Substitutions in an antibody Fv against a Streptomyces MarR family regulator

The target, a MarR family winged helix-turn-helix transcriptional regulator from Streptomyces: MTSRTTALDRLLTLAGRLTEVMERGMAERGLNRAQATLLMVLHHGGPTVQRGLSQALGVTPRHVTGLVDTLEAEGWVERRPHPTDRRASMVTLTTKGEAAVTTMNEERRNWAEQLFAKVPESELHTFIAILDTLDSCVAPKGEQPHCAS

The starting Fv: VH: QVQLPESGPRLVKPSETLSLTCSVSGESISLGTNIYTWIRQHPGKGLEWIGNINKKGITDYSPSLKTRLTISIDTSKNQFYLRLNSATAADTAVYYCARRQGGGGKNAKIGPEKDVWGQGTTVTVSS VL: DIVMTQSPLSLPVTPGEPASISCRSSQSVITSNGINILDWYLQKPGQSPQLLIYLASLRDSGVPDRFSGSGSGTYFTLKISRVEAEDVGVYYCMQRFQLPYTFGQGTKVEIK

Predicted starting complex, target first:
Amino acid sequence: MTSRTTALDRLLTLAGRLTEVMERGMAERGLNRAQATLLMVLHHGGPTVQRGLSQALGVTPRHVTGLVDTLEAEGWVERRPHPTDRRASMVTLTTKGEAAVTTMNEERRNWAEQLFAKVPESELHTFIAILDTLDSCVAPKGEQPHCAS
Amino acid sequence: QVQLPESGPRLVKPSETLSLTCSVSGESISLGTNIYTWIRQHPGKGLEWIGNINKKGITDYSPSLKTRLTISIDTSKNQFYLRLNSATAADTAVYYCARRQGGGGKNAKIGPEKDVWGQGTTVTVSS
Amino acid sequence: DIVMTQSPLSLPVTPGEPASISCRSSQSVITSNGINILDWYLQKPGQSPQLLIYLASLRDSGVPDRFSGSGSGTYFTLKISRVEAEDVGVYYCMQRFQLPYTFGQGTKVEIK
Repeated sequence: MTSRTTALDRLLTLAGRLTEVMERGMAERGLNRAQATLLMVLHHGGPTVQRGLSQALGVTPRHVTGLVDTLEAEGWVERRPHPTDRRASMVTLTTKGEAAVTTMNEERRNWAEQLFAKVPESELHTFIAILDTLDSCVAPKGEQPHCAS
Repeated sequence: QVQLPESGPRLVKPSETLSLTCSVSGESISLGTNIYTWIRQHPGKGLEWIGNINKKGITDYSPSLKTRLTISIDTSKNQFYLRLNSATAADTAVYYCARRQGGGGKNAKIGPEKDVWGQGTTVTVSS
Repeated sequence: DIVMTQSPLSLPVTPGEPASISCRSSQSVITSNGINILDWYLQKPGQSPQLLIYLASLRDSGVPDRFSGSGSGTYFTLKISRVEAEDVGVYYCMQRFQLPYTFGQGTKVEIK
């Protein structure tokens, strides 16, 4: 076991644990990961056509239709006619959806403060820089990696 | 169509307060969750974000300007405002107001433009 | 602050040919949900900036299909598949991932 393989193992183990904690929190609101991600796309990008959601989530149009149907039925989002393209439908957050995103973001912020509470600021900056370097080596699905300096 | 004309004095003396108004037409500030923004562009240079405000008056400010900066909003007049105290020559720029479309409840309008900018107003800080 | 660095800063083009602009951020602008909070703007001569691409790859309403955005994390590209005369102006990338929001220094696209 090299230091590099140890670091990778620790990163994967911690990421798995953090993911489980986050998914439990979403499940308490009745949301799975895909649903929460769709709400976050609408939060960051505003009203978005369904084909844009398919593109942003990296999933099929049929899969997006199912997600939107469920989220609309439960009152998280609503469909509206596109103002200039009658063949398109805009998806937007409802008041309930906006409140949920706001609460999830506040909880994430609070948890990040607790998680890093004992990490000195200089080490935190170094850690972020390392993560960003590693991220450049992990390409999005279907693209070439960019391990640039 | 949503329009965001900027208005205010075009010449400001050093140490005085730079004050601008953005008048919003074609939508109501009180509806939906739109974000209203001030951006500036120094002569021959790129764009600089100044700050945001929402209908509830919640603001985010650029840290480099925060000590001199006030952004406020008046939903009854459908306007939002920029005040930058203690102006210097470094504040000479074209000032834009802008709006990013947010989500909205059943009565909020969803227009075709996600992002609308005013035409910009040049403010010169000079003796 | 997240520094956004564009390349090239000046891009002379011939109409009908492709163009490509890169944008690099000093820190990653991707959320834990995999969302890149990176936008592209065009400022045509004498005009205000207009949004072209949001969230790295989504075209705003009314933006022609010849514009496409790609990239993730710290490296992003705007491509114009076939440049038209109306595409001249200054292109900016901008991150909305963390405060303060920051723009790249701009890429001036002009006809040769």

The site centred on target residues Met40 to Pro47, where a helix ran into a loop. The light chain covered that helix and reached target Gln55 and Asp132, while heavy-chain CDR3 lay across target Pro47 and Arg80, and heavy-chain Thr33 hydrogen-bonded to target Glu98. Numbering is sequential along each chain. All structures and binding outcomes here were computed, and none was measured.

1. Heavy-chain G105P + light-chain L55Y. The glycine backbone had hydrogen-bonded to target Arg80, and the leucine had rested against target His44 and Gly45. With these swapped in, the Fv ended up a far weaker predicted binder than the starting design. It could not be placed reliably on the target. Proline may have strained the loop, or tyrosine crowded the helix end.

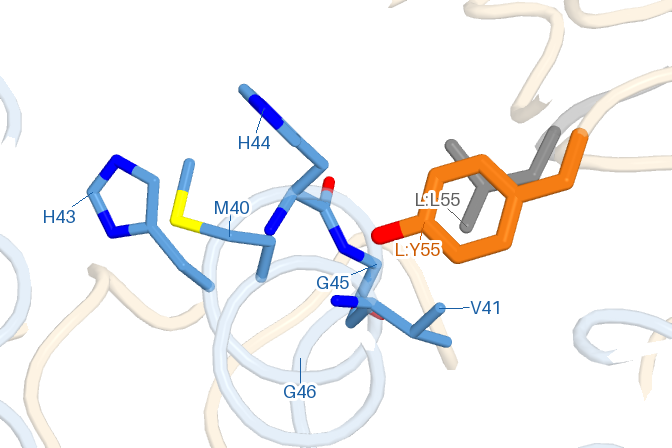
Light-chain L55Y laid onto the starting pose near target His44 and Gly45, with the old side chain gray, the new orange and target residues blue. Only one of the repeated predictions is pictured each time, with dashes for its possible hydrogen bonds; only those that persist from model to model count as bonds in the text.

2. Heavy-chain G104P + light-chain N33F. The glycine had only grazed the target around Arg80 and Thr92; the asparagine had hydrogen-bonded to target Thr37 and touched Met40. Introduced into the starting design, the pair produced a predicted gain in binding and was carried forward. The phenylalanine settled among target Met26, Ala36, Thr37 and Met40, and the proline against target Arg80 and Thr92. Covering that largely nonpolar patch probably outweighed the lost hydrogen bond, and proline may have stiffened the loop, but their contributions could not be separated.

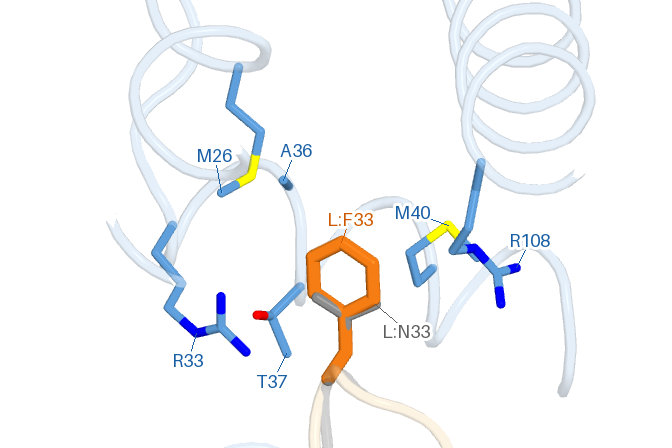
Light-chain N33F with target Met26, Ala36, Thr37 and Met40.

3. Heavy-chain R100I + G105L, with light-chain L58P + S61A. The glycine had bonded to target Arg80 and the leucine had met target Gln55 and Gly52; the others had been marginal contacts. The predicted effect on affinity was strongly detrimental relative to the best design so far. No dependable pose emerged, so distortion of light-chain CDR2 by proline was only one possibility.

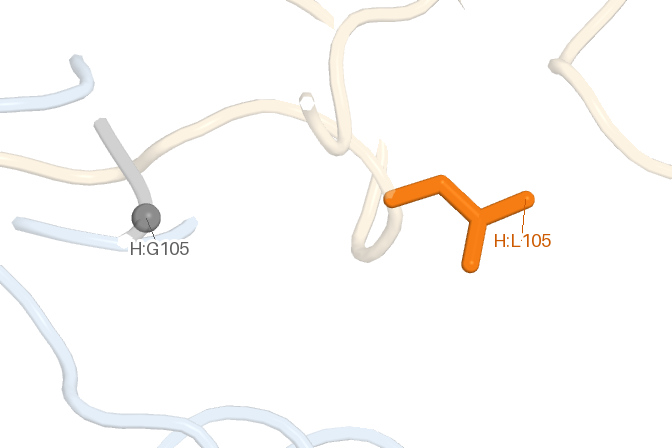
Heavy-chain G105L laid onto the earlier pose, with no target residue near enough to draw.

4. Heavy-chain Q101Y + P104N + K114H, with light-chain L55S. The glutamine had skimmed target Pro47, the proline had met target Arg80 and Thr92, the lysine had hydrogen-bonded to the target backbone at Gly45 and Pro47, and the leucine had covered target His44 and Gly45. After these substitutions, predicted affinity was much lower, and the binding geometry was uncertain. Changing several established contacts together probably removed too much support.

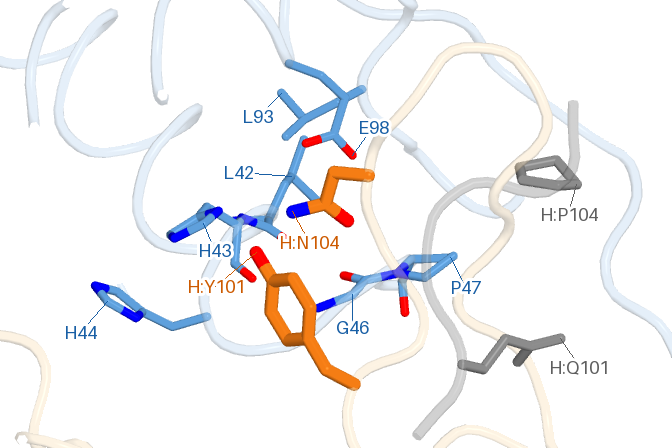
Heavy-chain P104N + Q101Y laid onto the earlier pose near target His44, Pro47 and Glu98.

5. Heavy-chain G103A, with light-chain Q27R + S61G + R96K. Only the arginine had made a firm contact, a hydrogen bond to the backbone of target His44. Swapping these in left predicted binding about level with the best design so far, which was retained. Light-chain Arg27 formed a salt bridge with target Asp132, while light-chain Lys96 made no lasting contact. The gain and loss may have cancelled.

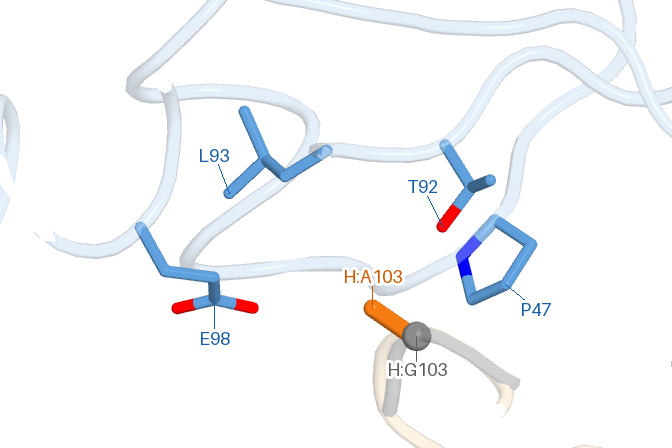
Heavy-chain G103A with target Pro47, Thr92, Leu93 and Glu98.

6. Heavy-chain I110L, with light-chain I35S + I37T + S57N. The heavy-chain isoleucine had lain against target Pro47, Arg80 and Met90. The light-chain isoleucines had together covered target Met40, Val41 and His44, and the serine had hydrogen-bonded to target Gln55. Introduced into the best design so far, these produced a large predicted loss, with no convincing pose. Small polar side chains were probably poor replacements for the hydrophobic cover over the helix.

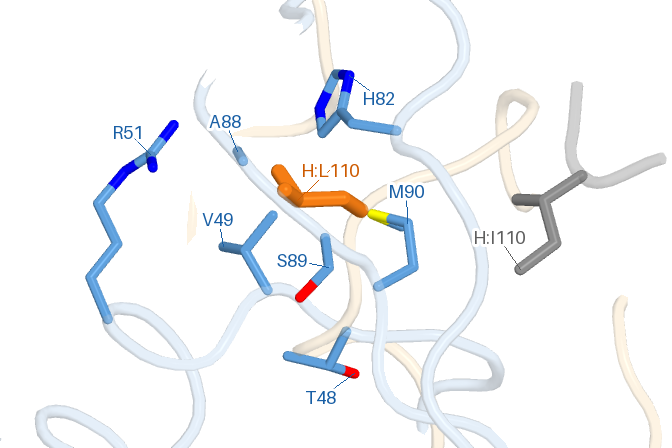
Heavy-chain I110L laid onto the earlier pose near target Thr48, His82 and Met90.

7. Heavy-chain K106M, with light-chain T31R + Y54S + S57V. The lysine and threonine had been peripheral; the tyrosine had leaned on target Gly45, and the serine had bonded to target Gln55. The computed effect on affinity was strongly detrimental. Light-chain Ser54 lost hold of the target, Val57 of that chain kept only the backbone hydrogen bond, and its neighbour Leu58 slipped off target Gln55. A looser fit along this stretch was a plausible cause.

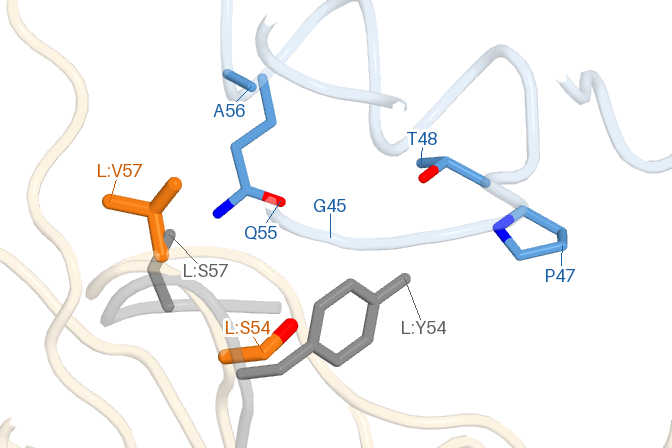
Light-chain S57V + Y54S with target Gly45, Pro47 and Gln55.

8. Heavy-chain G103A + G105Q + I110V, with light-chain S28N. The glycines had respectively brushed target Glu98 and bonded to target Arg80, the isoleucine had met target Pro47, Arg80 and Met90, and the serine backbone had bonded to target Asp132. After these substitutions, predicted affinity was about the same, and none was kept. The valine preserved the packing, the alanine reached target Leu93 and Glu98, and the asparagine bonded to target Asp135. The backbone of heavy-chain Lys106 took over the bond to target Arg80, suggesting that the loop could adjust.

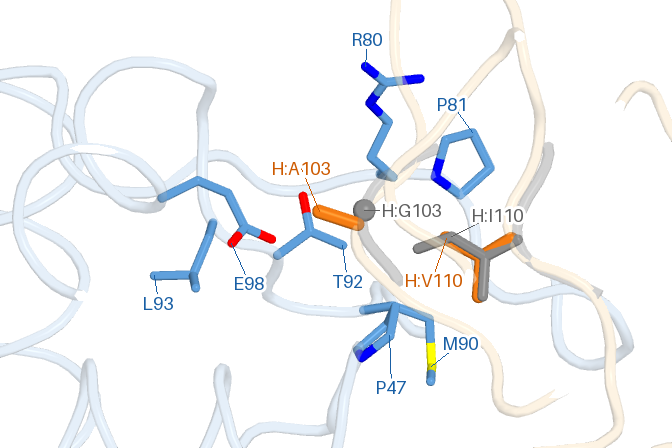
Heavy-chain I110V + G103A with target Pro47, Arg80, Met90 and Glu98.

9. Heavy-chain G103R + G105N, with light-chain I35K + L58K. The glycines had sat by target Glu98 and Arg80, the isoleucine on target Met40, Val41 and His44, and the leucine on target Gly52 and Gln55. With these swapped in, the Fv became a much weaker predicted binder. It adopted a different pose, in which all four positions lost their partners and light-chain Lys35 merely grazed target Glu28. Charged lysines probably suited the former packing sites poorly.

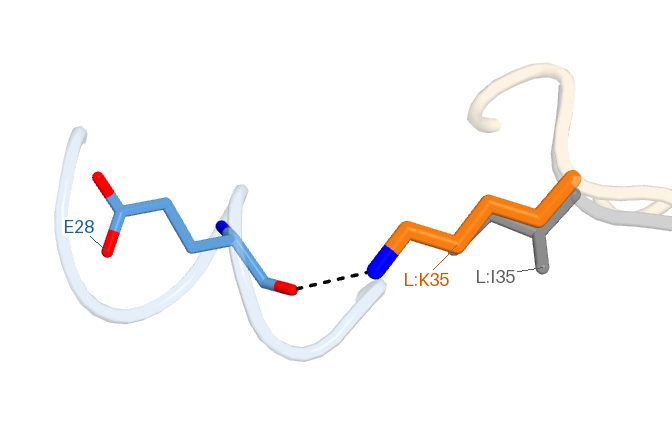
Light-chain I35K near target Glu28, with the earlier binder laid onto the mutant's pose.

10. Heavy-chain P112L, with light-chain Y54P + L55E + S57Y. The proline had touched target Pro83, and the light-chain trio had engaged target His44, Gly45 and Gln55. Introduced into the best design so far, these produced a large loss in predicted binding. No reliable complex was obtained, but a backbone constraint and a charge beside the helix end could both have been disruptive.

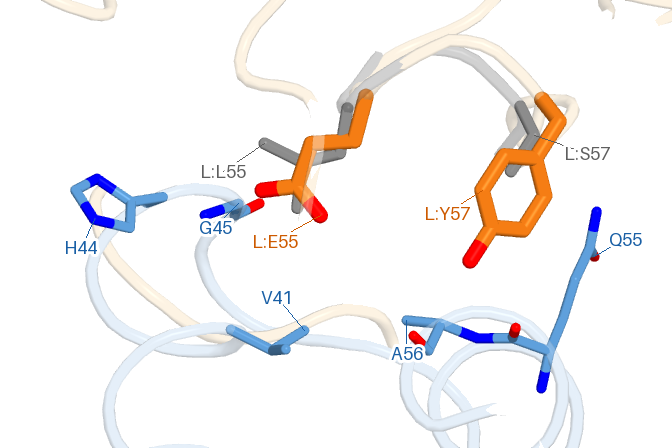
Light-chain L55E + S57Y laid onto the earlier pose near target His44, Gly45 and Gln55.

11. Heavy-chain I35T + light-chain S57L. The isoleucine had made no persistent contact, whereas the serine had hydrogen-bonded to target Gln55. Essentially no effect on affinity was predicted, and the pair was not kept. The threonine stayed out of the interface, and the leucine packed against target Gln55, apparently compensating for the lost hydrogen bonding.

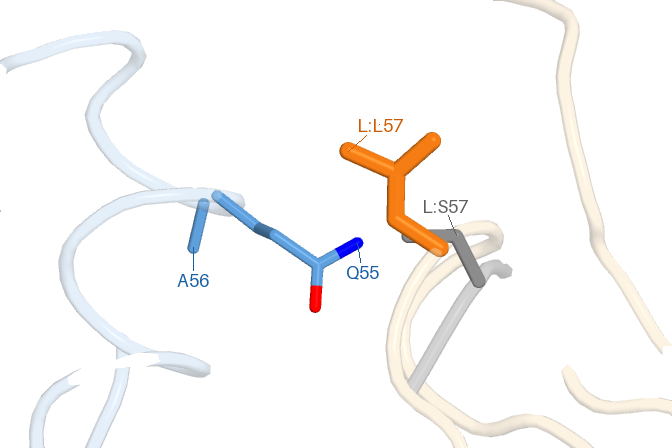
Light-chain S57L with target Gln55 and Ala56.

12. Heavy-chain I58S + G103S + D115V, with light-chain S32G. The isoleucine and aspartate had lacked stable contacts, the glycine had brushed target Pro47, Thr92 and Glu98, and the serine backbone had bonded to target Arg33. After these substitutions, predicted affinity was higher, and all four were carried forward. Heavy-chain Ser103 hydrogen-bonded to target Glu98 and the Leu93 backbone. Light-chain Gly32 kept the backbone bond, and light-chain Phe33 now also reached target Arg108. A small hydroxyl finding polar partners that alanine could not bond to was the likeliest explanation, although it was not isolated.

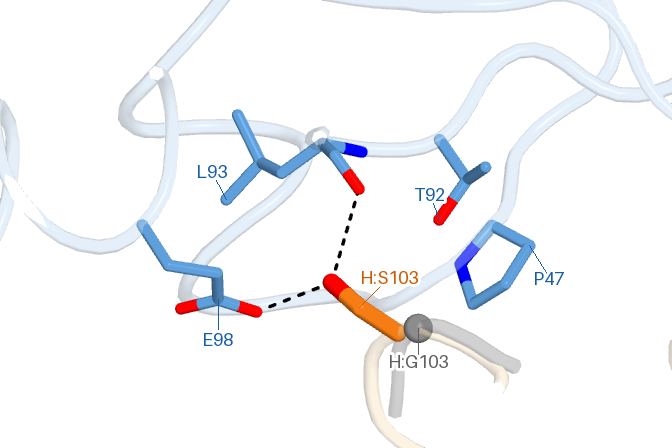
Heavy-chain G103S with target Pro47, Thr92, Leu93 and Glu98.

13. Heavy-chain G105S, with light-chain Q27E + I37V + L55K. The glycine and glutamine had lightly touched target Arg80 and Asp132, respectively; the isoleucine had met target His44, and the leucine both His44 and Gly45. Swapping these in gave a far weaker predicted binder than the new best design so far, with no trustworthy pose. Lysine may have been costly to bury, and glutamate may have repelled target Asp132.

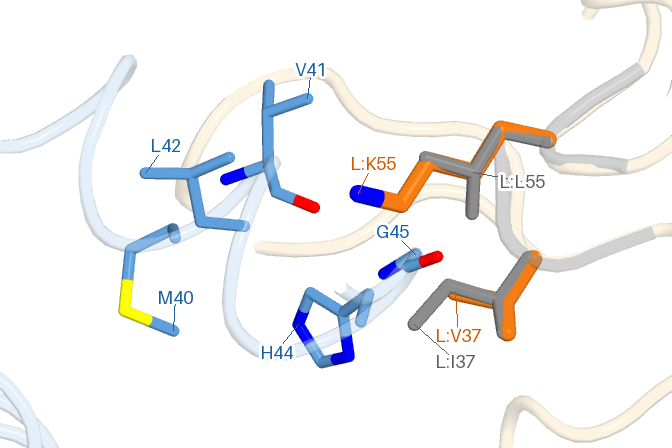
Light-chain L55K + I37V laid onto the earlier pose near target Val41, His44 and Gly45.

14. Heavy-chain A108R, with light-chain S28Y + Y54A + L58G. The alanine and serine backbones had bonded to target Arg80 and Asp132, respectively; the tyrosine had covered target Gly45, and the leucine target Gly52 and Gln55. Introduced into the best design so far, these produced a predicted loss in binding. The arginine kept its backbone bond, and the new tyrosine traded its bond for packing against target Asp135. The shortened side chains gave up their packing and nearby contacts loosened, which probably accounted for the loss.

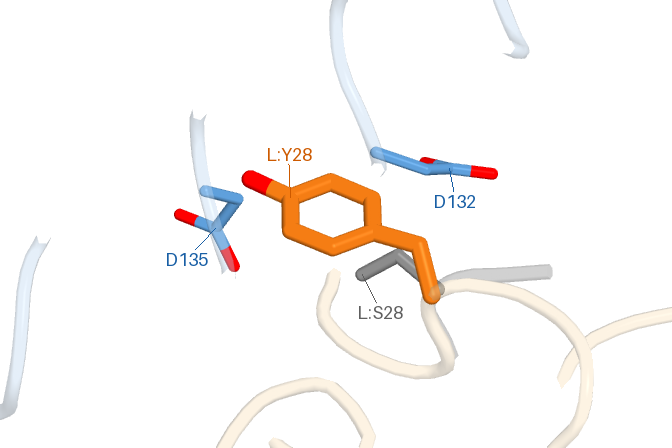
Light-chain S28Y with target Asp132 and Asp135.

The best design overall was mutant 12, carrying heavy-chain I58S + G103S + G104P + D115V and light-chain S32G + N33F. It was predicted to bind far better than the start, with a confidently modelled interface.

Its sequence: VH: QVQLPESGPRLVKPSETLSLTCSVSGESISLGTNIYTWIRQHPGKGLEWIGNINKKGSTDYSPSLKTRLTISIDTSKNQFYLRLNSATAADTAVYYCARRQGSPGKNAKIGPEKVVWGQGTTVTVSS VL: DIVMTQSPLSLPVTPGEPASISCRSSQSVITGFGINILDWYLQKPGQSPQLLIYLASLRDSGVPDRFSGSGSGTYFTLKISRVEAEDVGVYYCMQRFQLPYTFGQGTKVEIK

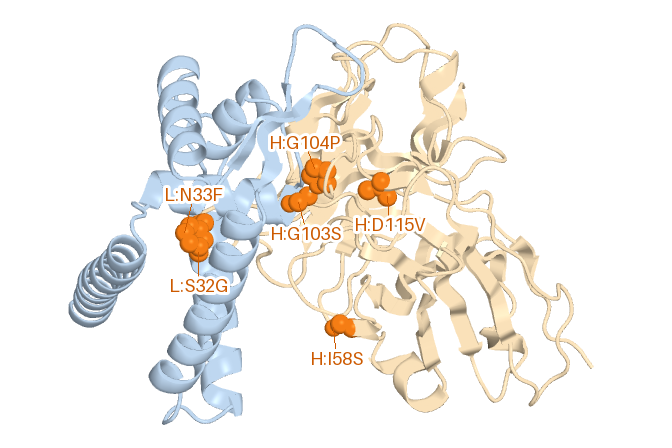
The final complex, with the target pale blue, the binder pale orange and side chains that differ from the start as orange spheres.

The predictions favored hydrophobic cover over the target helix ending at Gly45: light-chain Phe33, Ile35, Ile37, Tyr54 and Leu55, with Leu58 of that chain against target Gln55. In the heavy chain they favored a small hydrogen-bonding residue at 103, proline at 104 and a branched aliphatic residue at 110, with Lys114 retained against the target backbone. There appeared to be room for leucine at light-chain 57 and glutamine at heavy-chain 105. The changes to avoid were shrinking or charging the light-chain packing residues: every mutant that altered position 35, 37, 54, 55 or 58 of that chain was predicted to bind worse, although each carried other substitutions too.